The target is a GNAT family acetyltransferase from Bacteroidota, possibly a single domain of the protein.

Target sequence: MKIDICNKEDIKAIVDGLNAYNLEKVSALSSIWTPLEFNIKNNNDVVVGGVLAGINYWNGLEIKILWVEENYRQQGFGSALLSHLEHEAKI

Starting binder: DSSNSEYYLVSLRIELPDGSSLVVRLILMNDREQAEKLVELFREQARSLGVKASAELGTSRIDDLIRYPGFEALAAI

The two are predicted to dock like this:
């Protein structure tokens, strides 16, 4: 038995293993995670916010991370990211 | 699509010793039966792990998530 750094295929196998366990309990509507990942960039093309989400195997919109850089907070960018996410999710 | 849509909200949170909580799964769904099954899966997982965790089924609009208790574990906005 050997422990090594994952490549992308290894990560997929691990994720698929956990999903298979969950699928034994709740039947999936899909076998595919569909990423919905959007950013906001400033005038210098620097990422200052974003949302990492996706459509999970049960056709739900799962939100994993929502972040806006400190100097841009409290200006509605988080809500804008969520609104864009809702539009793109089509659920 | 609708900006006023209300979804079933499935969440899993972990309760900290100081009384605060961390949301670790947050899922908006439009099918009640599927949402009920998923929340029960999360409840079984919480019980089997022995941690102070809870799963909830509720409803929410997406723009209301910023006020959902424990959302700050996923978000800085």
């Amino acid at each position: 038995m050997k422990i090594d750094i994952c490549n992308k295929e290894d990560i997929k196998a691990i994720v698929d293993g956990l999903n298979a366990y969950n699928l034994e309990k709740v039947s999936a509507l899909s076998s595919i995670w569909t990423p919905l990942e959007f950013n906001i960039k400033n005038n210098n093309d620097v990422v200052v916010g974003g949302v990492l989400a996706g459509i999970n195997y049960w056709n739900g919109l799962e939100i994993k991370i929502l972040w806006v850089e400190e100097n841009y907070r409290q200006q509605g960018f988080g809500s804008a990211l969520l609104s864009h996410l809702e539009h793109e999710a089509k659920i | 699509d609708s900006s006023n849509s209300e979804y079933y909200l499935v969440s899993l949170r972990i309760e900290l010793p100081d009384g605060s909580s961390l949301v670790v799964r947050l899922i908006l769904m439009n099918d009640r039966e599927q949402a009920e099954k998923l929340v029960e899966l999360f409840r079984e997982q919480a019980r089997s792990l022995g941690v102070k965790a809870s799963a909830e089924l509720g409803t929410s609009r997406i723009d209301d998530l910023i006020r959902y208790p424990g959302f700050e574990a996923l978000a800085a906005i």

All structures and binding outcomes here are computed rather than measured.

Q: Do Asp63Leu and Ile66Leu reduce the binder's affinity for the target?

A: No, predicted affinity increases. Both sit in the binder's second helix, where Asp63 makes no lasting contact and Ile66 only grazes the target's helical Ser79 and Leu82. Both leucines rest against that pair, which suggests that the patch suits nonpolar side chains of this shape. This design becomes the reference.

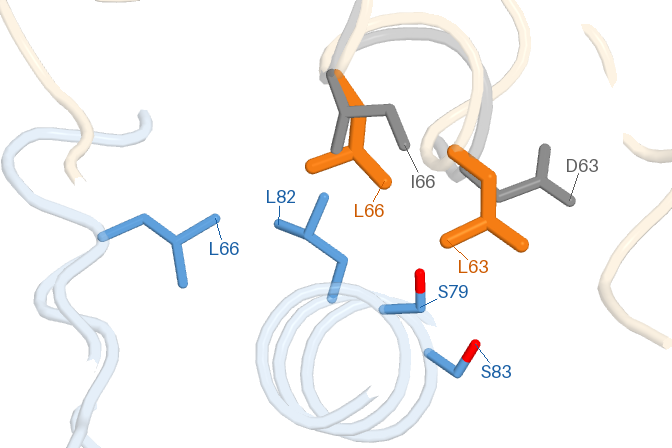
Asp63Leu and Ile66Leu near target Ser79 and Leu82, with old side chains gray, new ones orange and target residues blue. In every panel, a dashed line is a polar contact in that particular model; the discussion ignores those that don't recur across predictions.

Q: How does binding shift, if at all, with Arg25Ser, Lys37Phe, Leu66Ile and Ala75Ile?

A: The prediction shifts sharply downward. On the binder's second strand, Ser25 replaces a salt bridge to target Glu62 with a hydrogen bond. The other edited positions keep their partners, but binder Phe71 loses target Leu66. Branched Ile75 may disturb the loop it shares with Phe71, though no edit is isolated.

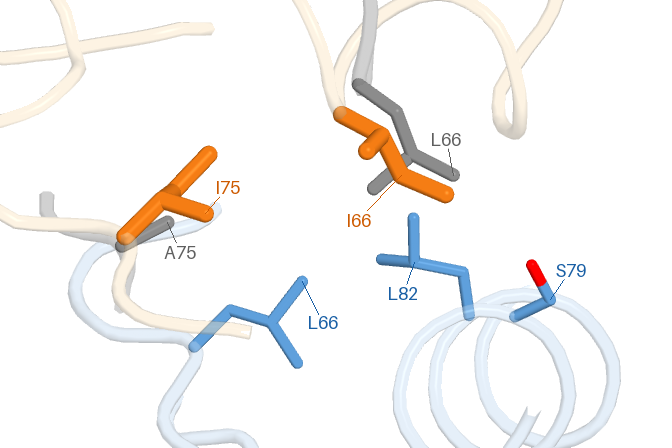
Leu66Ile and Ala75Ile beside target Leu66, Ser79 and Leu82.

Q: With Tyr7Asn and Ala75Trp, would the binder hold the target more firmly?

A: No, far less firmly, as modelled. Tyr7, on the binder's first strand, hydrogen-bonds to target Glu86 and leans on it and Ile91; the shorter asparagine keeps only Ile91. Binder Trp75 loses alanine's contact with target Leu66, as does nearby Phe71. Either edit could be responsible.

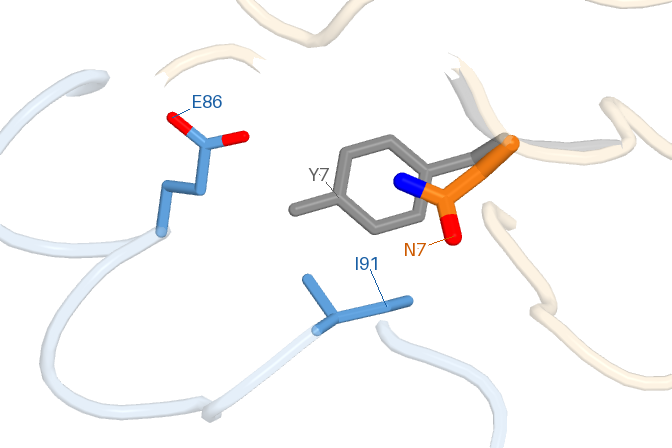
Tyr7Asn with target Glu86 and Ile91.

Q: How do Asn30Gln and Ala76Ser rate as changes to binding?

A: Neutral, by prediction, so the reference stays. In the binder's loops, Gln30 gives up asparagine's packing and hydrogen bond with target Ile91, while Ser76 preserves the backbone hydrogen bonds to target Leu66 and Val68. The Ile91 bond appears dispensable, and small serine seems compatible with the backbone pairing.

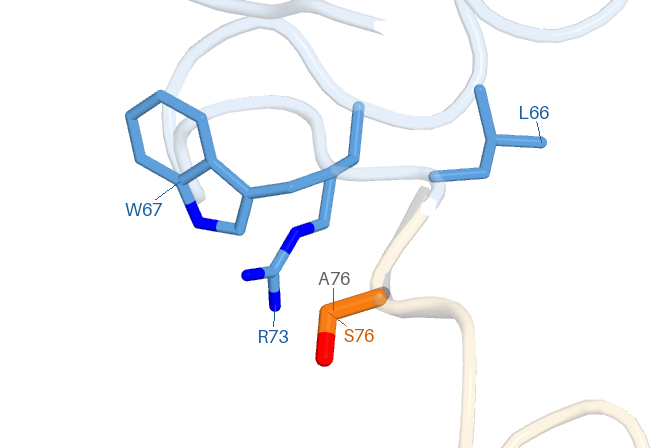
Ala76Ser near target Leu66, Trp67 and Arg73.

Q: Up, down or flat: binding after Ser3Ile, Leu63Met, Leu66Phe and Phe71Trp?

A: Down, in the prediction. Binder Met63 keeps target Ser79 and Leu82 and adds Ser83, Trp71 still meets target Leu66, and Ile3 remains peripheral. The clear loss is at binder Phe66, which leaves the target helix, perhaps because a rigid ring fits poorly where leucine sits.

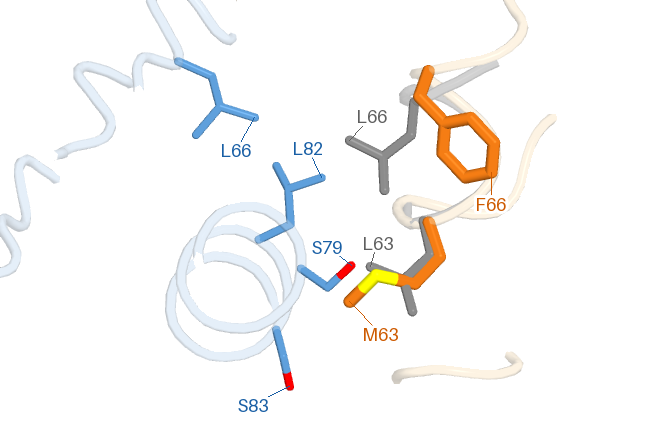
Leu63Met and Leu66Phe near target Ser79, Leu82 and Ser83.

Q: Do Ser3Asp and Ser5His reduce affinity?

A: No, predicted affinity holds steady, and neither edit is kept. These residues in the binder's N-terminal loop only brush target Glu86, before and after. That distance may explain why even an added negative charge is tolerated.

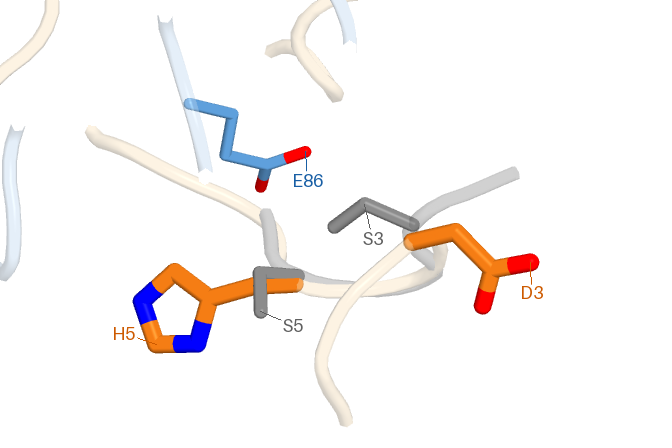
Ser3Asp and Ser5His near target Glu86.

Q: Which way does binding move with Leu26Ile, Ile27Arg, Leu74Gln and Ala76Trp?

A: Steeply downward in the prediction, with no reliable placement of the binder. In the reference, binder Leu26 pairs its backbone with target Ile63, Ile27 lies against Gly60 and Glu62, and Leu74 and Ala76 bond to the target backbone around Leu66. Altering the second strand and C-terminal loop together may unsettle both attachments, but the new contacts are unknown.

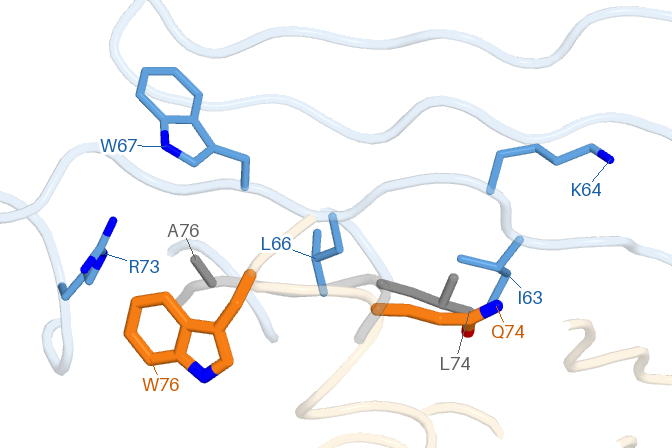
Ala76Trp and Leu74Gln, with the variant laid onto the earlier design's pose, near target Lys64, Leu66 and Trp67.

Q: Would Arg25Ser and Ile27Ala give the binder a firmer grip?

A: No, the predicted grip is weaker. Binder Ser25 drops the salt bridge to target Glu62, and Ala27 touches Glu62 but no longer Gly60. Glycine has no side chain, so covering it may take isoleucine's bulk. Contacts along the binder's first helix also rearrange, which leaves the cause uncertain.

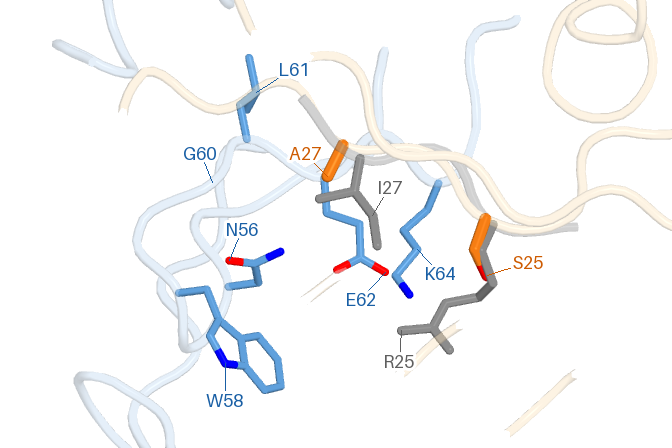
Ile27Ala and Arg25Ser beside target Gly60, Glu62 and Lys64.

Q: What rating do Ile27Leu and Leu63Arg earn for binding?

A: Harmful, according to the prediction. Binder Leu27 also misses target Gly60, hinting that isoleucine's branching near the backbone matters as well as its size. Charged Arg63 abandons target Ser79 and Leu82, much as the original aspartate fails to engage them. Both losses may contribute.

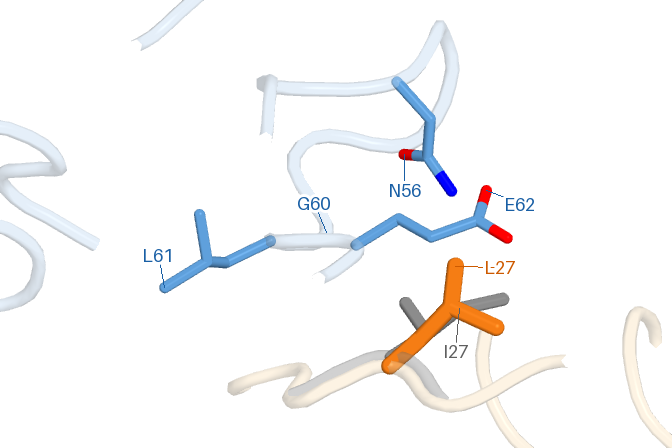
Ile27Leu beside target Gly60, Leu61 and Glu62.

Q: Is binding up, down or flat after Gln34Ile, Leu38Ile, Leu74Gly and Ala76Val?

A: Predicted binding is down. In the binder's first helix, Ile34 settles against target Leu29 and Trp58, and Ile38 keeps Trp58. However, binder Gly74 and Val76 lose their backbone bonds to the target, and Ile77 slips off target Leu66 and Val68. Flexible glycine and branched valine may loosen the loop enough to outweigh the added packing.

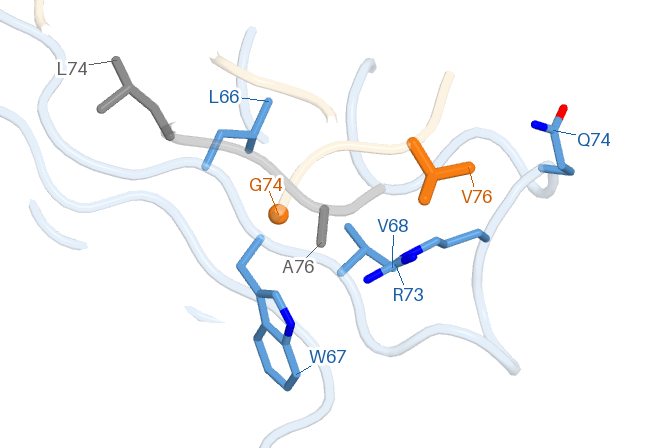
Ala76Val and Leu74Gly near target Leu66, Trp67 and Val68, with the old binder laid onto the new pose.

Q: Do Leu26Ile, Leu28Ala, Leu74Ser and Ala75Leu lower affinity?

A: Yes, predicted affinity falls greatly. Binder positions 26, 28 and 74 retain their backbone bonds, but Ala28 loses leucine's packing against target Leu61, and both Leu75 and Phe71 come away from target Leu66. Backbone pairing seems insufficient without the nonpolar contacts around it.

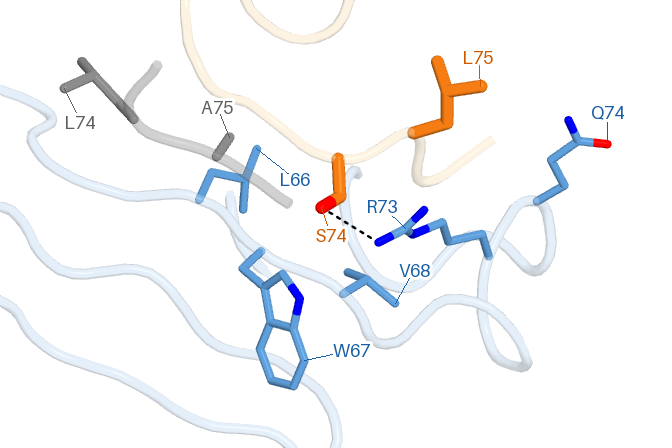
Leu74Ser and Ala75Leu near target Leu66, Trp67 and Val68, with the old binder laid onto the new pose.

Q: Does binding shift with Arg25Ile and Gln45Ala, and if so, how?

A: There is no clear predicted shift, and the reference stands. Binder Ile25 gives up the salt bridge to target Glu62, and Ala45, in the first helix, loses target Tyr21 and a hydrogen bond to Asn22. Arginine also lies near positively charged target Lys64, which may offset its benefit. The lost salt bridge is therefore a doubtful explanation for the declines with Arg25Ser.

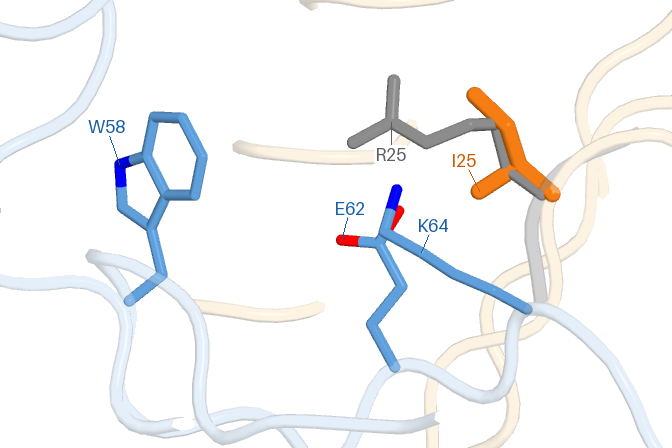
Arg25Ile near target Trp58, Glu62 and Lys64.

Q: Given Leu41Thr, Ile62Thr, Leu63Tyr and Phe71Leu, would the binder hold on more tightly?

A: No, the modelled hold is much looser. In the binder's first helix, Thr41 keeps target Lys25 and gains Tyr21 but loses Asn22, Val26 and Trp58. In the second, Thr62 leaves target Leu82 and Glu86, while Tyr63 trades Ser79 and Leu82 for packing and a hydrogen bond at Glu86. Binder Leu71 still meets target Leu66. Reduced nonpolar packing by both helices is a plausible cause.

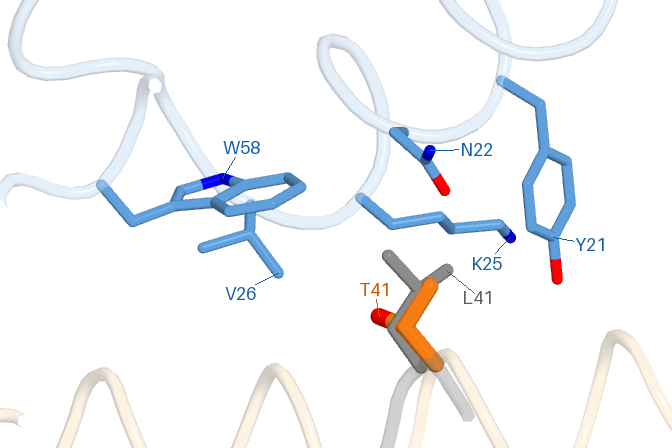
Leu41Thr near target Tyr21, Asn22, Lys25, Val26 and Trp58.

Q: How would you rate Leu26Met and Leu28Asn for binding?

A: Very harmful, by prediction, and the complex has no trustworthy arrangement. In the reference, these binder leucines pair their backbones with target Ile63 and Leu61, and Leu28 also packs against Leu61. Polar asparagine probably suits that greasy neighbor poorly, although methionine may share the blame.

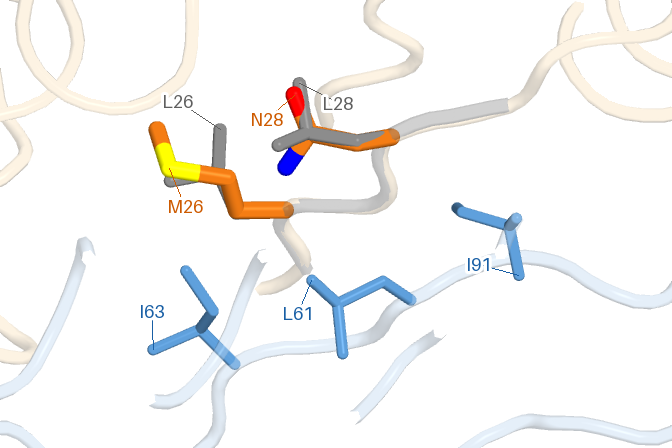
Leu28Asn and Leu26Met near target Leu61, Ile63 and Ile91.

Q: Up, down or flat after Tyr7Val, Met29Trp, Asn30Phe and Ile62Val?

A: Far down, as computed. Binder Val7 loses target Glu86 and Ile91, and Phe30 moves from Ile91 to Glu86 and Lys90. On the binder's second strand, Trp29 exchanges packing on target Trp58 for a hydrogen bond to its backbone and contact with Asn59 and Gly60. Binder Val62 keeps its partners. Losing Tyr7 again accompanies a large drop, though the new rings may also interfere.

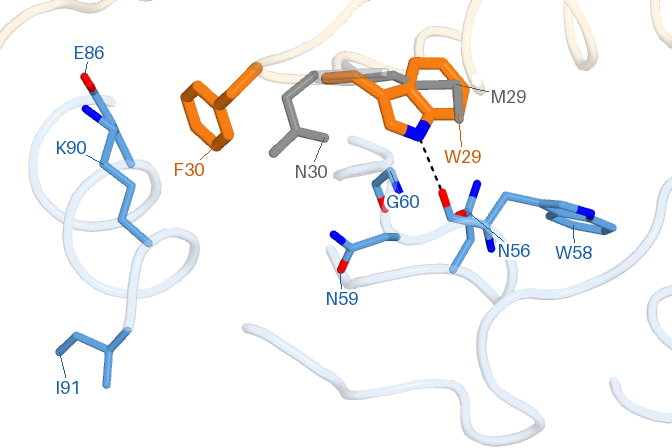
Met29Trp and Asn30Phe near target Trp58, Gly60, Glu86 and Ile91.

Q: Do Ser5Arg, Ser21Glu, Asn30Val and Ile77Val weaken affinity?

A: No, predicted affinity rises. Binder Arg5 reaches the backbone of target Ile91 with a hydrogen bond, while nonpolar Val30 rests against Ile91 without asparagine's bond. Terminal Val77 keeps target Leu66, Val68 and Gly78, adding Trp67 and a backbone bond to Gln74, perhaps because it fits more snugly. Binder Glu21, like the serine before it, has no lasting target contact. No single edit can be credited, and all pass into the new reference.

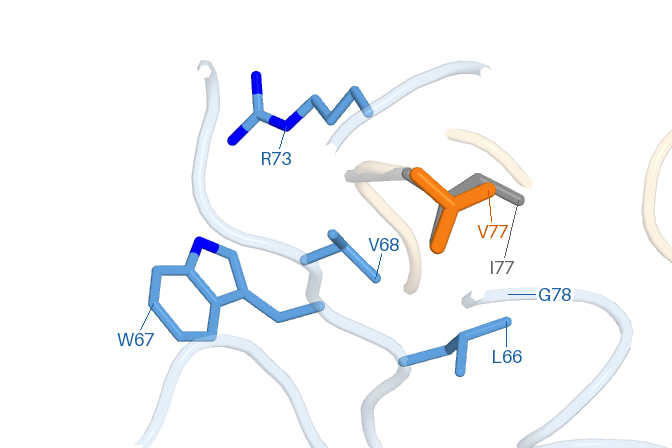
Ile77Val among target Leu66, Trp67, Val68 and Gly78.

Q: What happens to binding with Leu65Phe, Leu66Ile, Ala75Gly and Ala76Val?

A: The prediction drops steeply. In the binder's second helix, Phe65 gains packing on target Ile63 and Leu82, but Ile66 only skims Ser79. Binder Gly75 loses target Leu66, Val76 loses its backbone bonds, and Val77 comes off target Leu66, Val68 and Gly78. Release of the C-terminal loop probably contributes.

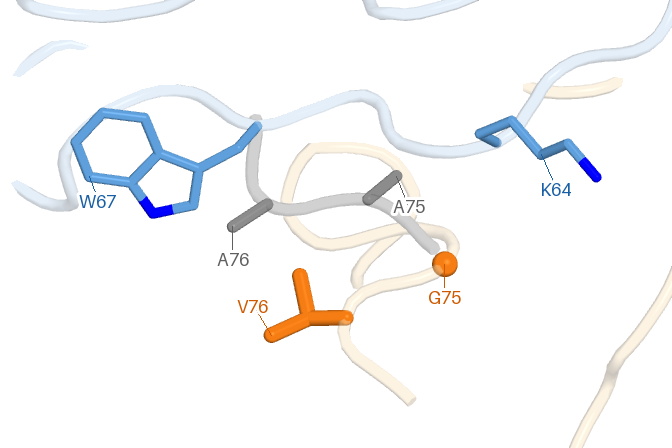
Ala76Val and Ala75Gly near target Lys64 and Trp67, with the old binder laid onto the new pose.

The best design overall carries Ser5Arg, Ser21Glu, Asn30Val, Asp63Leu, Ile66Leu and Ile77Val. It is predicted to bind better than the starting binder, with a confidently modelled interface.

Final binder: DSSNREYYLVSLRIELPDGSELVVRLILMVDREQAEKLVELFREQARSLGVKASAELGTSRILDLLRYPGFEALAAV

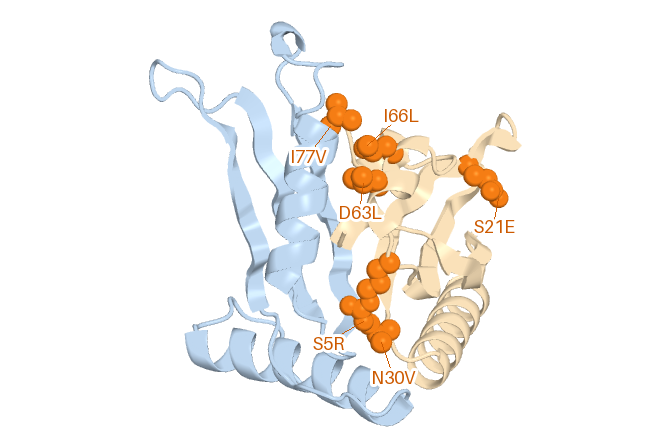
The whole final complex, with the target pale blue, the binder pale orange and side chains that differ from the start as orange spheres.

The predictions favor backbone pairing supported by well-fitted nonpolar side chains, although grouped edits make each preference an inference. On the binder's second strand, they favor Leu26 and Leu28 opposite target Ile63 and Leu61, with Ile27 covering Gly60. In the C-terminal loop, they favor Leu74, alanine at 75, alanine or serine at 76 and valine at 77, alongside target Leu66 to Val68.

The target helix bearing Ser79 and Leu82 appears to want leucines at binder positions 63 and 66, with Ile62 nearby. Binder Tyr7 suits target Glu86 and Ile91, with Arg5 and Val30 also meeting Ile91, while binder Leu41 covers the patch around target Lys25 and Val26. The polar contacts of binder Arg25, Asn30 and Gln45 seem expendable.

The predictions argue against charge at binder position 63, a ring at 66, small or polar replacements at 7 and 28, glycine at 74 or 75, and bulky or branched side chains at 75 or 76.